This site, on a helix-turn-helix transcriptional regulator from Bacilli, poses a problem of mixed chemistry. Arginines lie close to acidic residues, amide side chains and loop backbone offer hydrogen bonds, and a proline and a few aromatic rings supply much of the nonpolar surface. The binder, an antibody Fv, has to compensate for the water it displaces from these polar groups.

Target sequence: MSNFGSDVFEELERKGITQRQLAQALGISAPYLNDILNGRREATLQKERIKAYLKEKEEAKHGQR

Starting design: VH: QVQLVESGGGVVRPGRSLRLSCAASGFTFSSYIMNWVRQAPGKGLEWVAYIYDDINVKYYRDSVKGRFTISRDDSKNTLYLQMNSLRTEDTAVYYCARDDYSDSDDTYQEIGMAVWGLGTTVTVSS VL: DIVMTQSPLSLSVTPGEPASISCRSSQSLLSSQGNNYLDWYLQKPGHSPQLLIYLASNRASGVPDRFSGSGSGTEYTLKISRVEAEDVGVYYCMQSQSDHLTFGQGTKLEIK

Predicted structure:
Amino acid sequence: MSNFGSDVFEELERKGITQRQLAQALGISAPYLNDILNGRREATLQKERIKAYLKEKEEAKHGQR
Amino acid sequence: QVQLVESGGGVVRPGRSLRLSCAASGFTFSSYIMNWVRQAPGKGLEWVAYIYDDINVKYYRDSVKGRFTISRDDSKNTLYLQMNSLRTEDTAVYYCARDDYSDSDDTYQEIGMAVWGLGTTVTVSS
Amino acid sequence: DIVMTQSPLSLSVTPGEPASISCRSSQSLLSSQGNNYLDWYLQKPGHSPQLLIYLASNRASGVPDRFSGSGSGTEYTLKISRVEAEDVGVYYCMQSQSDHLTFGQGTKLEIK
Repeated sequence: MSNFGSDVFEELERKGITQRQLAQALGISAPYLNDILNGRREATLQKERIKAYLKEKEEAKHGQR
Repeated sequence: QVQLVESGGGVVRPGRSLRLSCAASGFTFSSYIMNWVRQAPGKGLEWVAYIYDDINVKYYRDSVKGRFTISRDDSKNTLYLQMNSLRTEDTAVYYCARDDYSDSDDTYQEIGMAVWGLGTTVTVSS
Repeated sequence: DIVMTQSPLSLSVTPGEPASISCRSSQSLLSSQGNNYLDWYLQKPGHSPQLLIYLASNRASGVPDRFSGSGSGTEYTLKISRVEAEDVGVYYCMQSQSDHLTFGQGTKLEIK
């Protein structure tokens, strides 16, 4: 089983997106995002927003083909 | 120099309010998580609250939730603790503390509460 | 809340001798990313607390290398290889794995 934080870190690295850029896109603080990705906060809504954002970037990339 | 200076402590009766301030200097205040930590006379350290650099995300110890409000004004480099409905068990020295981090190569790394003020004393007694 | 239990609560040490302080948590402090969110603080008499160790084993800036931290999960240890007079004070462990931070009750270190 993968964990949420590890999957997000891998995806950010693959897409060349920094944690700071992700936090800015979501309108939340970089420290808060980091705590979520390290499993230190429940933040269910923010996790769903993160997944949706990364899916959007994946779909946009495929659409440019 | 990095510095935190608390103020607003005093002697008050139970049920009254106080507002603590923590003036920050020597660093980019808006980039840091800030904490209030207290210490009752002769007792250990007790975390009270912290606030992320996103002003809408805050956490409180249960015994103060609903009575205390942590806030920040980044334009004034100041952290606040509004303390309402004070009780004798709130008597303590209140410290302001900054959570440090490293941000080398866009890799965020937590360090902990590395910068502390000298504290301000709150005494709640009848 | 995660309960932090320190042992011993008081320690009297001859200068130059080693010291060891244990900290036990009621829940694991190991994050999903493999970090142990356990800090050690020292409060010298009449002073504000100061950070010694973060993430269980990393020394904070300016902390002498005679201080070391170890442990994982629910059990952590702070060691001082050779105690000096300036090391007197109260040592606290603190967890930051939870959204409610908690300190241990403190260990008072004195010179014998």

All structures are computed, and each change in binding reflects how a structure prediction model rates the variant's interface, not a measurement. H: and L: mark the binder's heavy and light chains, and target residues have no prefix. Numbering is sequential along each chain. The starting design is the first lead.

## Variant 1

H:Tyr52 to Leu replaces a CDR-H2 ring that rests against Pro31, Tyr32 and Asp35 and hydrogen-bonds to Asp35 and Arg41. The mutation makes predicted binding weaker. No reliable pose emerges, but leucine's side chain can form neither hydrogen bond, a likely cost.

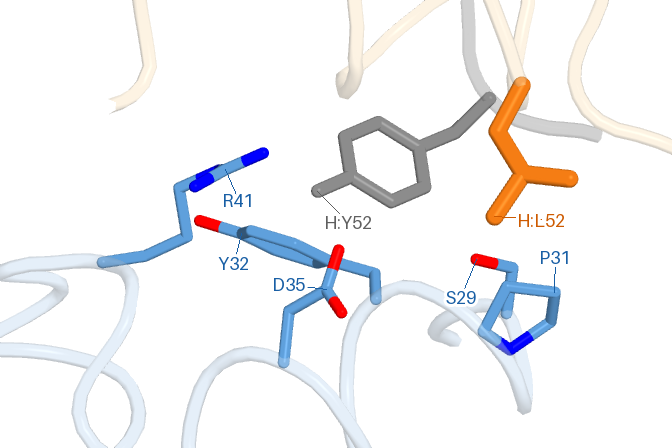
H:Tyr52 to Leu overlaid on the lead's pose, with the old side chain gray, the new orange, and target Pro31, Tyr32, Asp35 and Arg41 blue. These views use one predicted model apiece and draw its polar contacts as dashes; the text follows the consensus of the predictions, so the two can differ.

## Variant 2

L:Gln33 to Asp alters a CDR-L1 residue that hydrogen-bonds to Asn3 and Ser6 and touches Phe9 and Asn38. With aspartate in place, the binder is predicted to underperform the current lead. Its placement is uncertain; a shorter, charged side chain probably suits this neutral patch poorly.

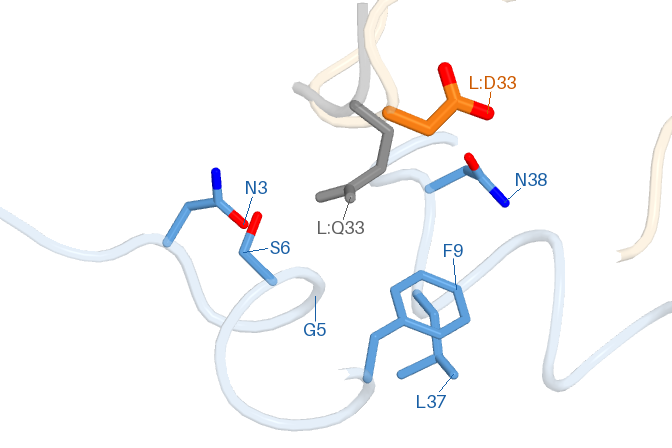
L:Gln33 to Asp overlaid on the lead's pose, near Asn3, Ser6, Phe9 and Asn38.

## Variant 3

H:Tyr52 to Glu removes the ring beside Asp35, while L:Gln97 to Tyr changes a CDR-L3 residue that grazes Gly39, Arg40 and Arg41. For this variant, computed affinity declines. There is no dependable pose. Glutamate may repel Asp35, but the two effects cannot be separated.

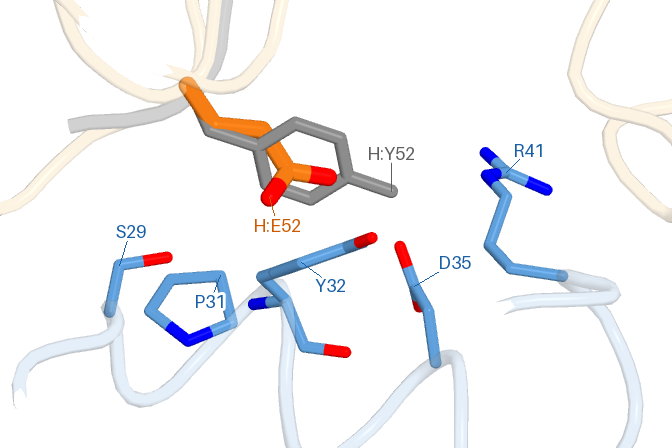
H:Tyr52 to Glu overlaid on the lead's pose, near Asp35 and Arg41.

## Variant 4

H:Tyr52 to Phe keeps the ring and deletes the hydroxyl that bonds to Asp35 and Arg41. The modelled association is weaker than in the current lead. Although the geometry is unresolved, so small a change suggests that the hydroxyl itself matters.

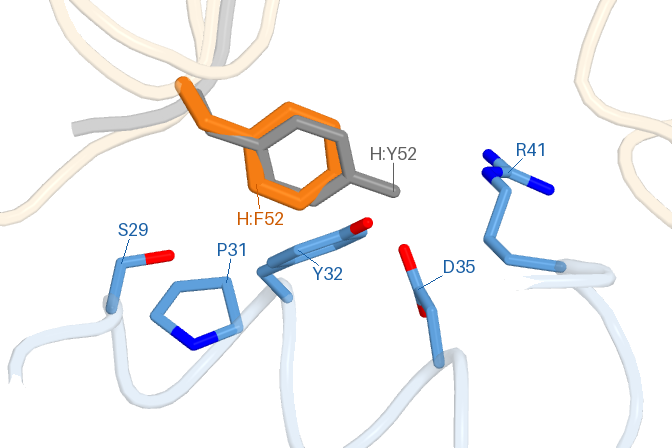
H:Tyr52 to Phe overlaid on the lead's pose, near Tyr32, Asp35 and Arg41.

## Variant 5

H:Tyr59 to Val shrinks a CDR-H2 side chain lying against Arg41. This seems to diminish predicted affinity. The model cannot place the complex with confidence, but valine is plausibly too short to cover the arginine. The starting design remains the lead.

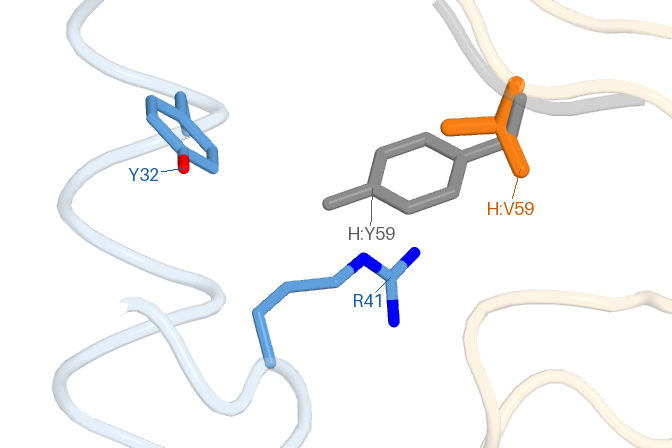
H:Tyr59 to Val overlaid on the lead's pose, near Tyr32 and Arg41.

## Variant 6

H:Tyr101 to Arg changes a CDR-H3 residue without consistent target contact, and L:Ser98 to Tyr changes a CDR-L3 residue that brushes Arg41. With both introduced, the binder is expected to hold the target more tightly, and it becomes the current lead.

H:Arg101 meets Pro31 and forms a salt bridge with Asp35, despite approaching the like-charged Arg40. The L:Tyr98 backbone hydrogen-bonds to Arg41. The pose shifts, adding contacts from H:Asp106 to Gln19 and from H:Tyr108 to Arg20 and Ala30. The salt bridge is a plausible cause, though this pair isolates neither mutation.

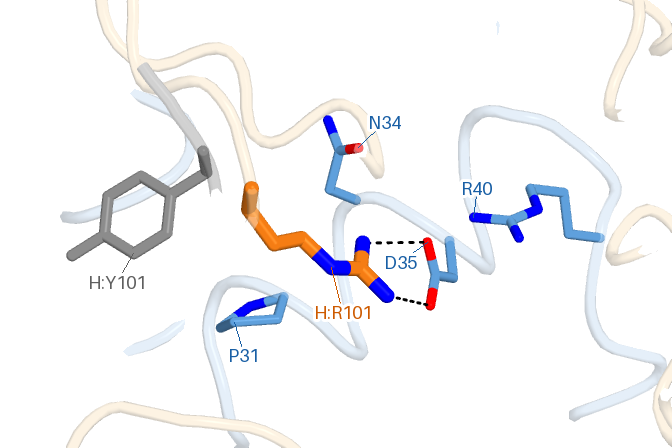
H:Tyr101 to Arg, with Pro31, Asn34, Asp35 and Arg40.

## Variant 7

H:Glu110 to Val removes a CDR-H3 carboxylate that forms a salt bridge with Arg40. The mutation makes predicted binding much stronger and is carried forward. Valine only skims Asp35 and Arg40, while H:Tyr108 gains contact with Gln19. The glutamate sits near Asp35 in the starting design, so repulsion and the cost of shedding water may outweigh its salt bridge.

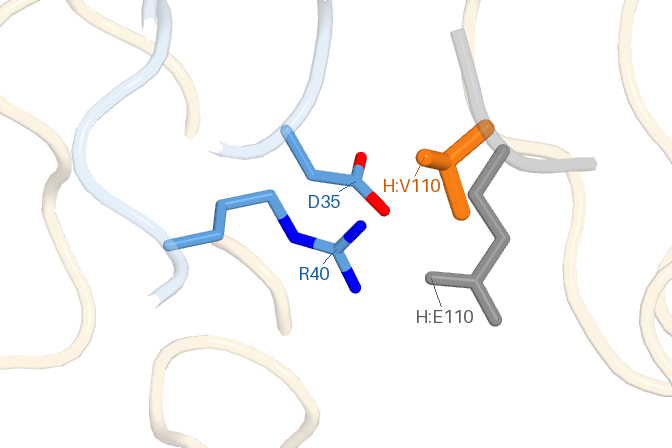
H:Glu110 to Val, with Asp35 and Arg40.

## Variant 8

H:Arg101 to Tyr takes away Asp35's salt-bridge partner, and L:Gln97 to Phe removes an amide now bonded to the Gly39 backbone. With these in place, the binder is predicted to fall far short of the current lead. L:Phe97 leans on Arg40, H:Tyr101 finds no lasting contact, and H:Asp106 loses Gln19. Gains elsewhere at Pro31 and Arg20 apparently do not compensate, and either mutation may contribute.

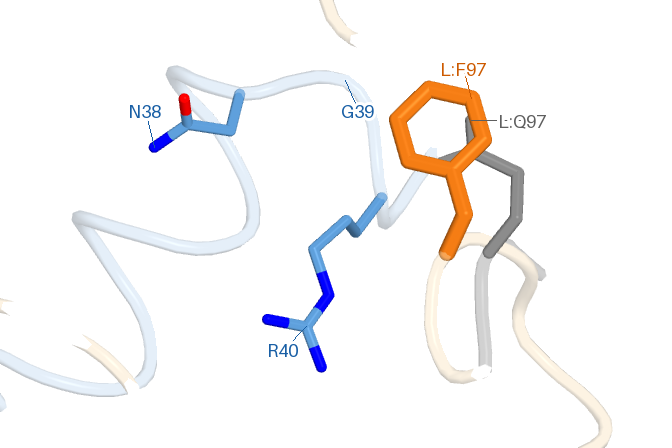
L:Gln97 to Phe, with Asn38, Gly39 and Arg40.

## Variant 9

H:Asp106 to Tyr replaces a CDR-H3 residue that touches Thr18 and Gln19 and bonds to the backbone of Gln19 and Arg20. L:Ser96 to Ala removes a CDR-L3 hydroxyl bonded to Arg40. For this pair, modelled affinity declines. Both positions keep only the hydrogen bonds made by their own backbones, and H:Arg101 leaves Pro31. The lost side-chain bonds probably account for the result, in unknown shares.

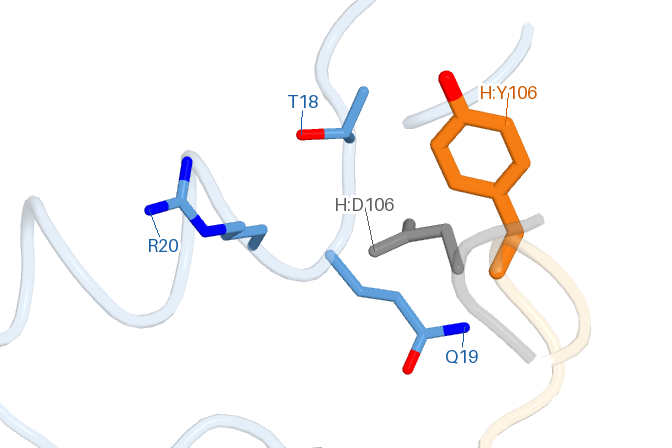
H:Asp106 to Tyr, with Thr18, Gln19 and Arg20.

## Variant 10

L:Tyr98 to Ser reverts a residue whose backbone bonds to Arg41. The computed association is about as strong as in the current lead, which keeps its tyrosine. Serine makes only glancing contact with Arg40 and Arg41. This tolerance suggests that H:Arg101 supplies most of the gain in variant 6.

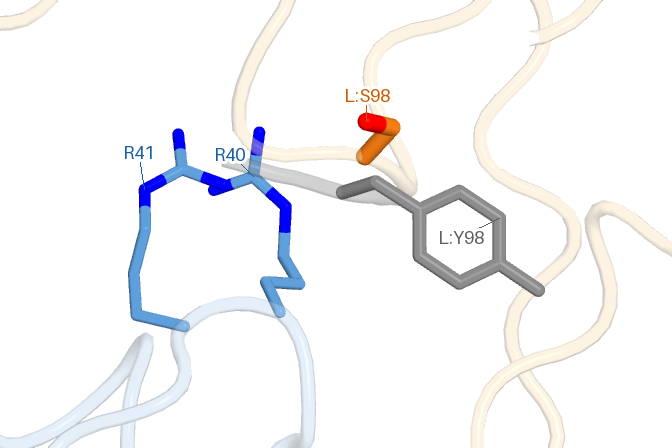
L:Tyr98 to Ser, with Arg40 and Arg41.

## Variant 11

L:Ser32 to Thr adds a methyl group to a CDR-L1 residue whose backbone bonds to Asn3. This seems to leave predicted affinity intact, and the lead is unchanged. Threonine keeps that bond and adds packing against Asn3, apparently to little effect.

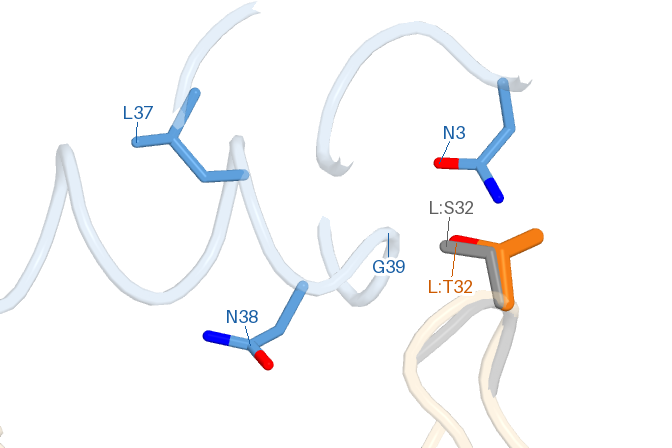
L:Ser32 to Thr, with Asn3, Leu37 and Asn38.

## Variant 12

L:Ser32 to Asn puts an amide at the same position beside Asn3. Once it is introduced, the binder is expected to bind much as before, and the lead retains serine. Asparagine touches Asn3 and Asn38 and bonds to the Leu37 backbone, but neither it nor L:Gln33 hydrogen-bonds to Asn3. Gains and losses may cancel.

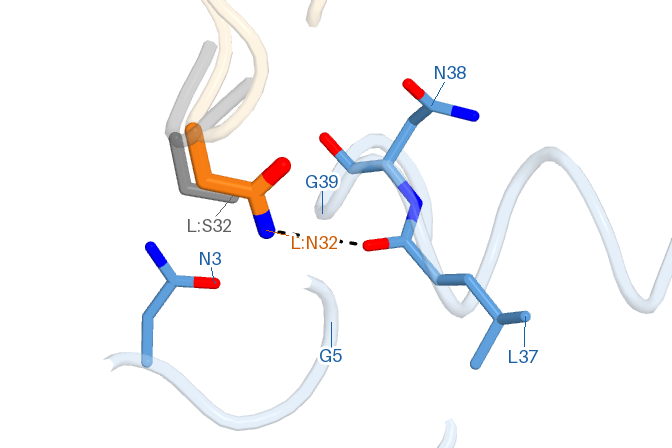
L:Ser32 to Asn, with Asn3, Leu37 and Asn38.

## Variant 13

H:Tyr52 to Phe and L:Gln33 to Asp combine changes to the groups that bond Asp35 and Arg41, and Asn3 and Ser6, respectively. Together they make predicted binding much weaker. No trustworthy pose results. Each is unfavorable alone in the starting design, so the current lead probably still depends on these polar contacts.

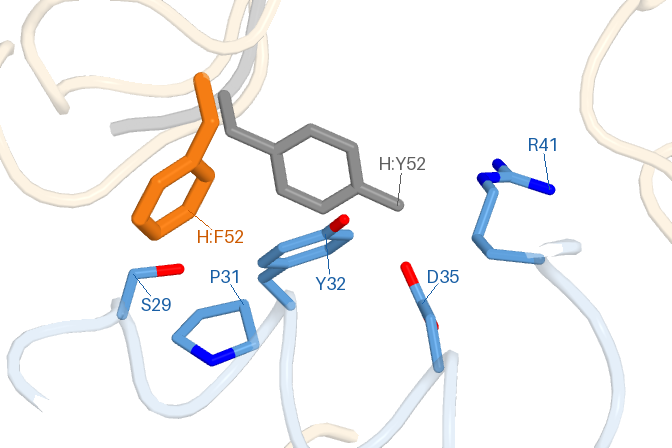
H:Tyr52 to Phe overlaid on the lead's pose, near Asp35 and Arg41.

## Variant 14

H:Tyr52 to Ile removes the phenol engaging Tyr32, Asp35 and Arg41, and L:Ser96 to Lys replaces the hydroxyl bonded to Arg40. With both in place, the binder is predicted to underperform the current lead by a wide margin. The pose is uncertain; lysine may repel Arg40, compounding the loss of tyrosine.

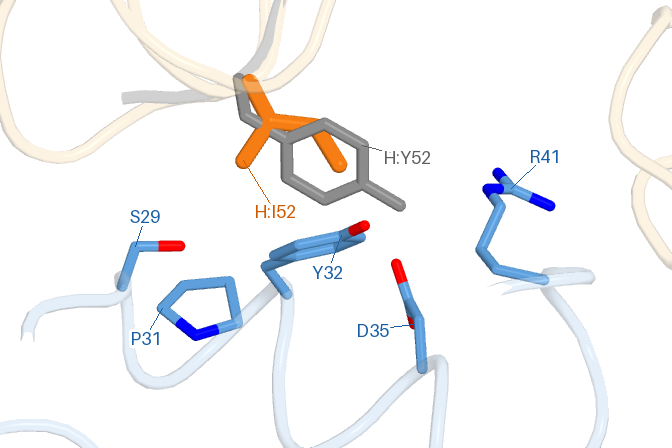
H:Tyr52 to Ile overlaid on the lead's pose, near Tyr32, Asp35 and Arg41.

## Variant 15

H:Asp106 to Gln replaces the carboxylate holding the Gln19 and Arg20 backbone, and L:Tyr37 to Gln replaces a CDR-L1 ring against Arg40. For this variant, computed affinity declines. L:Gln37 still touches Arg40, but H:Gln106 lacks aspartate's side-chain bonds. CDR-L1 also loses its bonds to Asn3 and Ser6. These losses probably outweigh new contacts with Arg20 and Asn38, though neither mutation is tested alone.

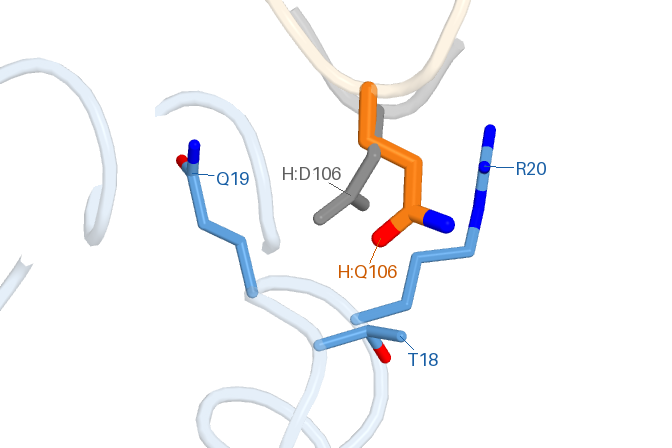
H:Asp106 to Gln, with Thr18, Gln19 and Arg20.

## Variant 16

H:Ile55 to Gly removes a CDR-H2 side chain with no persistent target contact. With glycine there, the binder is expected to bind more tightly, and the mutation is kept. Glycine has no stable contact either, but H:Tyr52 regains Pro31 and H:Asp54 settles against Ser29. Greater backbone freedom may let the loop fit more closely.

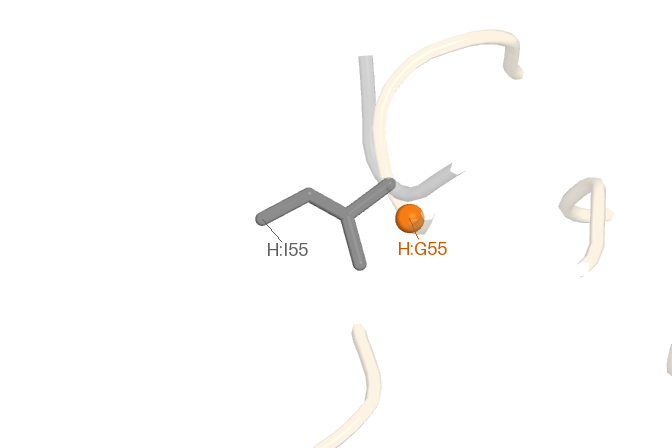
H:Ile55 to Gly, with no target residue close enough to draw.

## Final design and target preferences

The best design carries H:Ile55 to Gly, H:Tyr101 to Arg, H:Glu110 to Val and L:Ser98 to Tyr. Its interface is confidently modelled, and its predicted binding far exceeds that of the start.

Final sequence: VH: QVQLVESGGGVVRPGRSLRLSCAASGFTFSSYIMNWVRQAPGKGLEWVAYIYDDGNVKYYRDSVKGRFTISRDDSKNTLYLQMNSLRTEDTAVYYCARDDRSDSDDTYQVIGMAVWGLGTTVTVSS VL: DIVMTQSPLSLSVTPGEPASISCRSSQSLLSSQGNNYLDWYLQKPGHSPQLLIYLASNRASGVPDRFSGSGSGTEYTLKISRVEAEDVGVYYCMQSQYDHLTFGQGTKLEIK

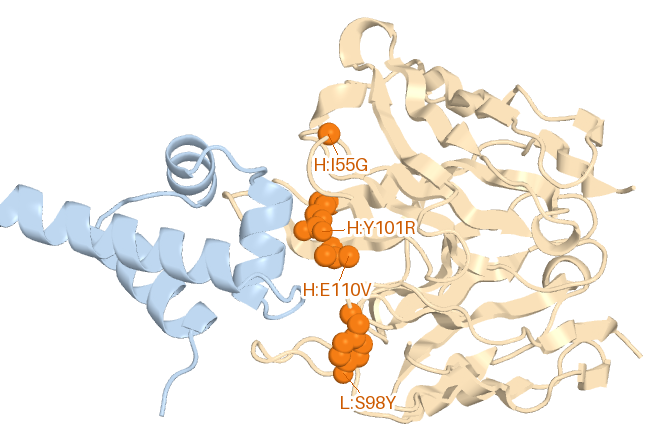
The final complex, with the target pale blue, the binder pale orange, and side chains that differ from the start as orange spheres.

The predictions favor a binder organized around Asp35, Arg40 and Arg41. H:Tyr52 supplies a ring and a hydroxyl that links Asp35 to Arg41, H:Arg101 offers Asp35 a positive charge, and H:Tyr59 covers Arg41 with an aromatic ring. The long, neutral amide of L:Gln33 suits the patch around Asn3 and Ser6. Paired mutations suggest, less firmly, keeping a short carboxylate at H:106, a small hydroxyl at L:96 and an amide at L:97.

A small nonpolar residue is favored at H:110 and glycine at H:55, while L:32 and L:98 tolerate the alternatives tried. The predictions argue against replacing H:Tyr52, even with phenylalanine, against shrinking H:Tyr59, and against an acid at L:33 or at H:110, even where it can pair with Arg40.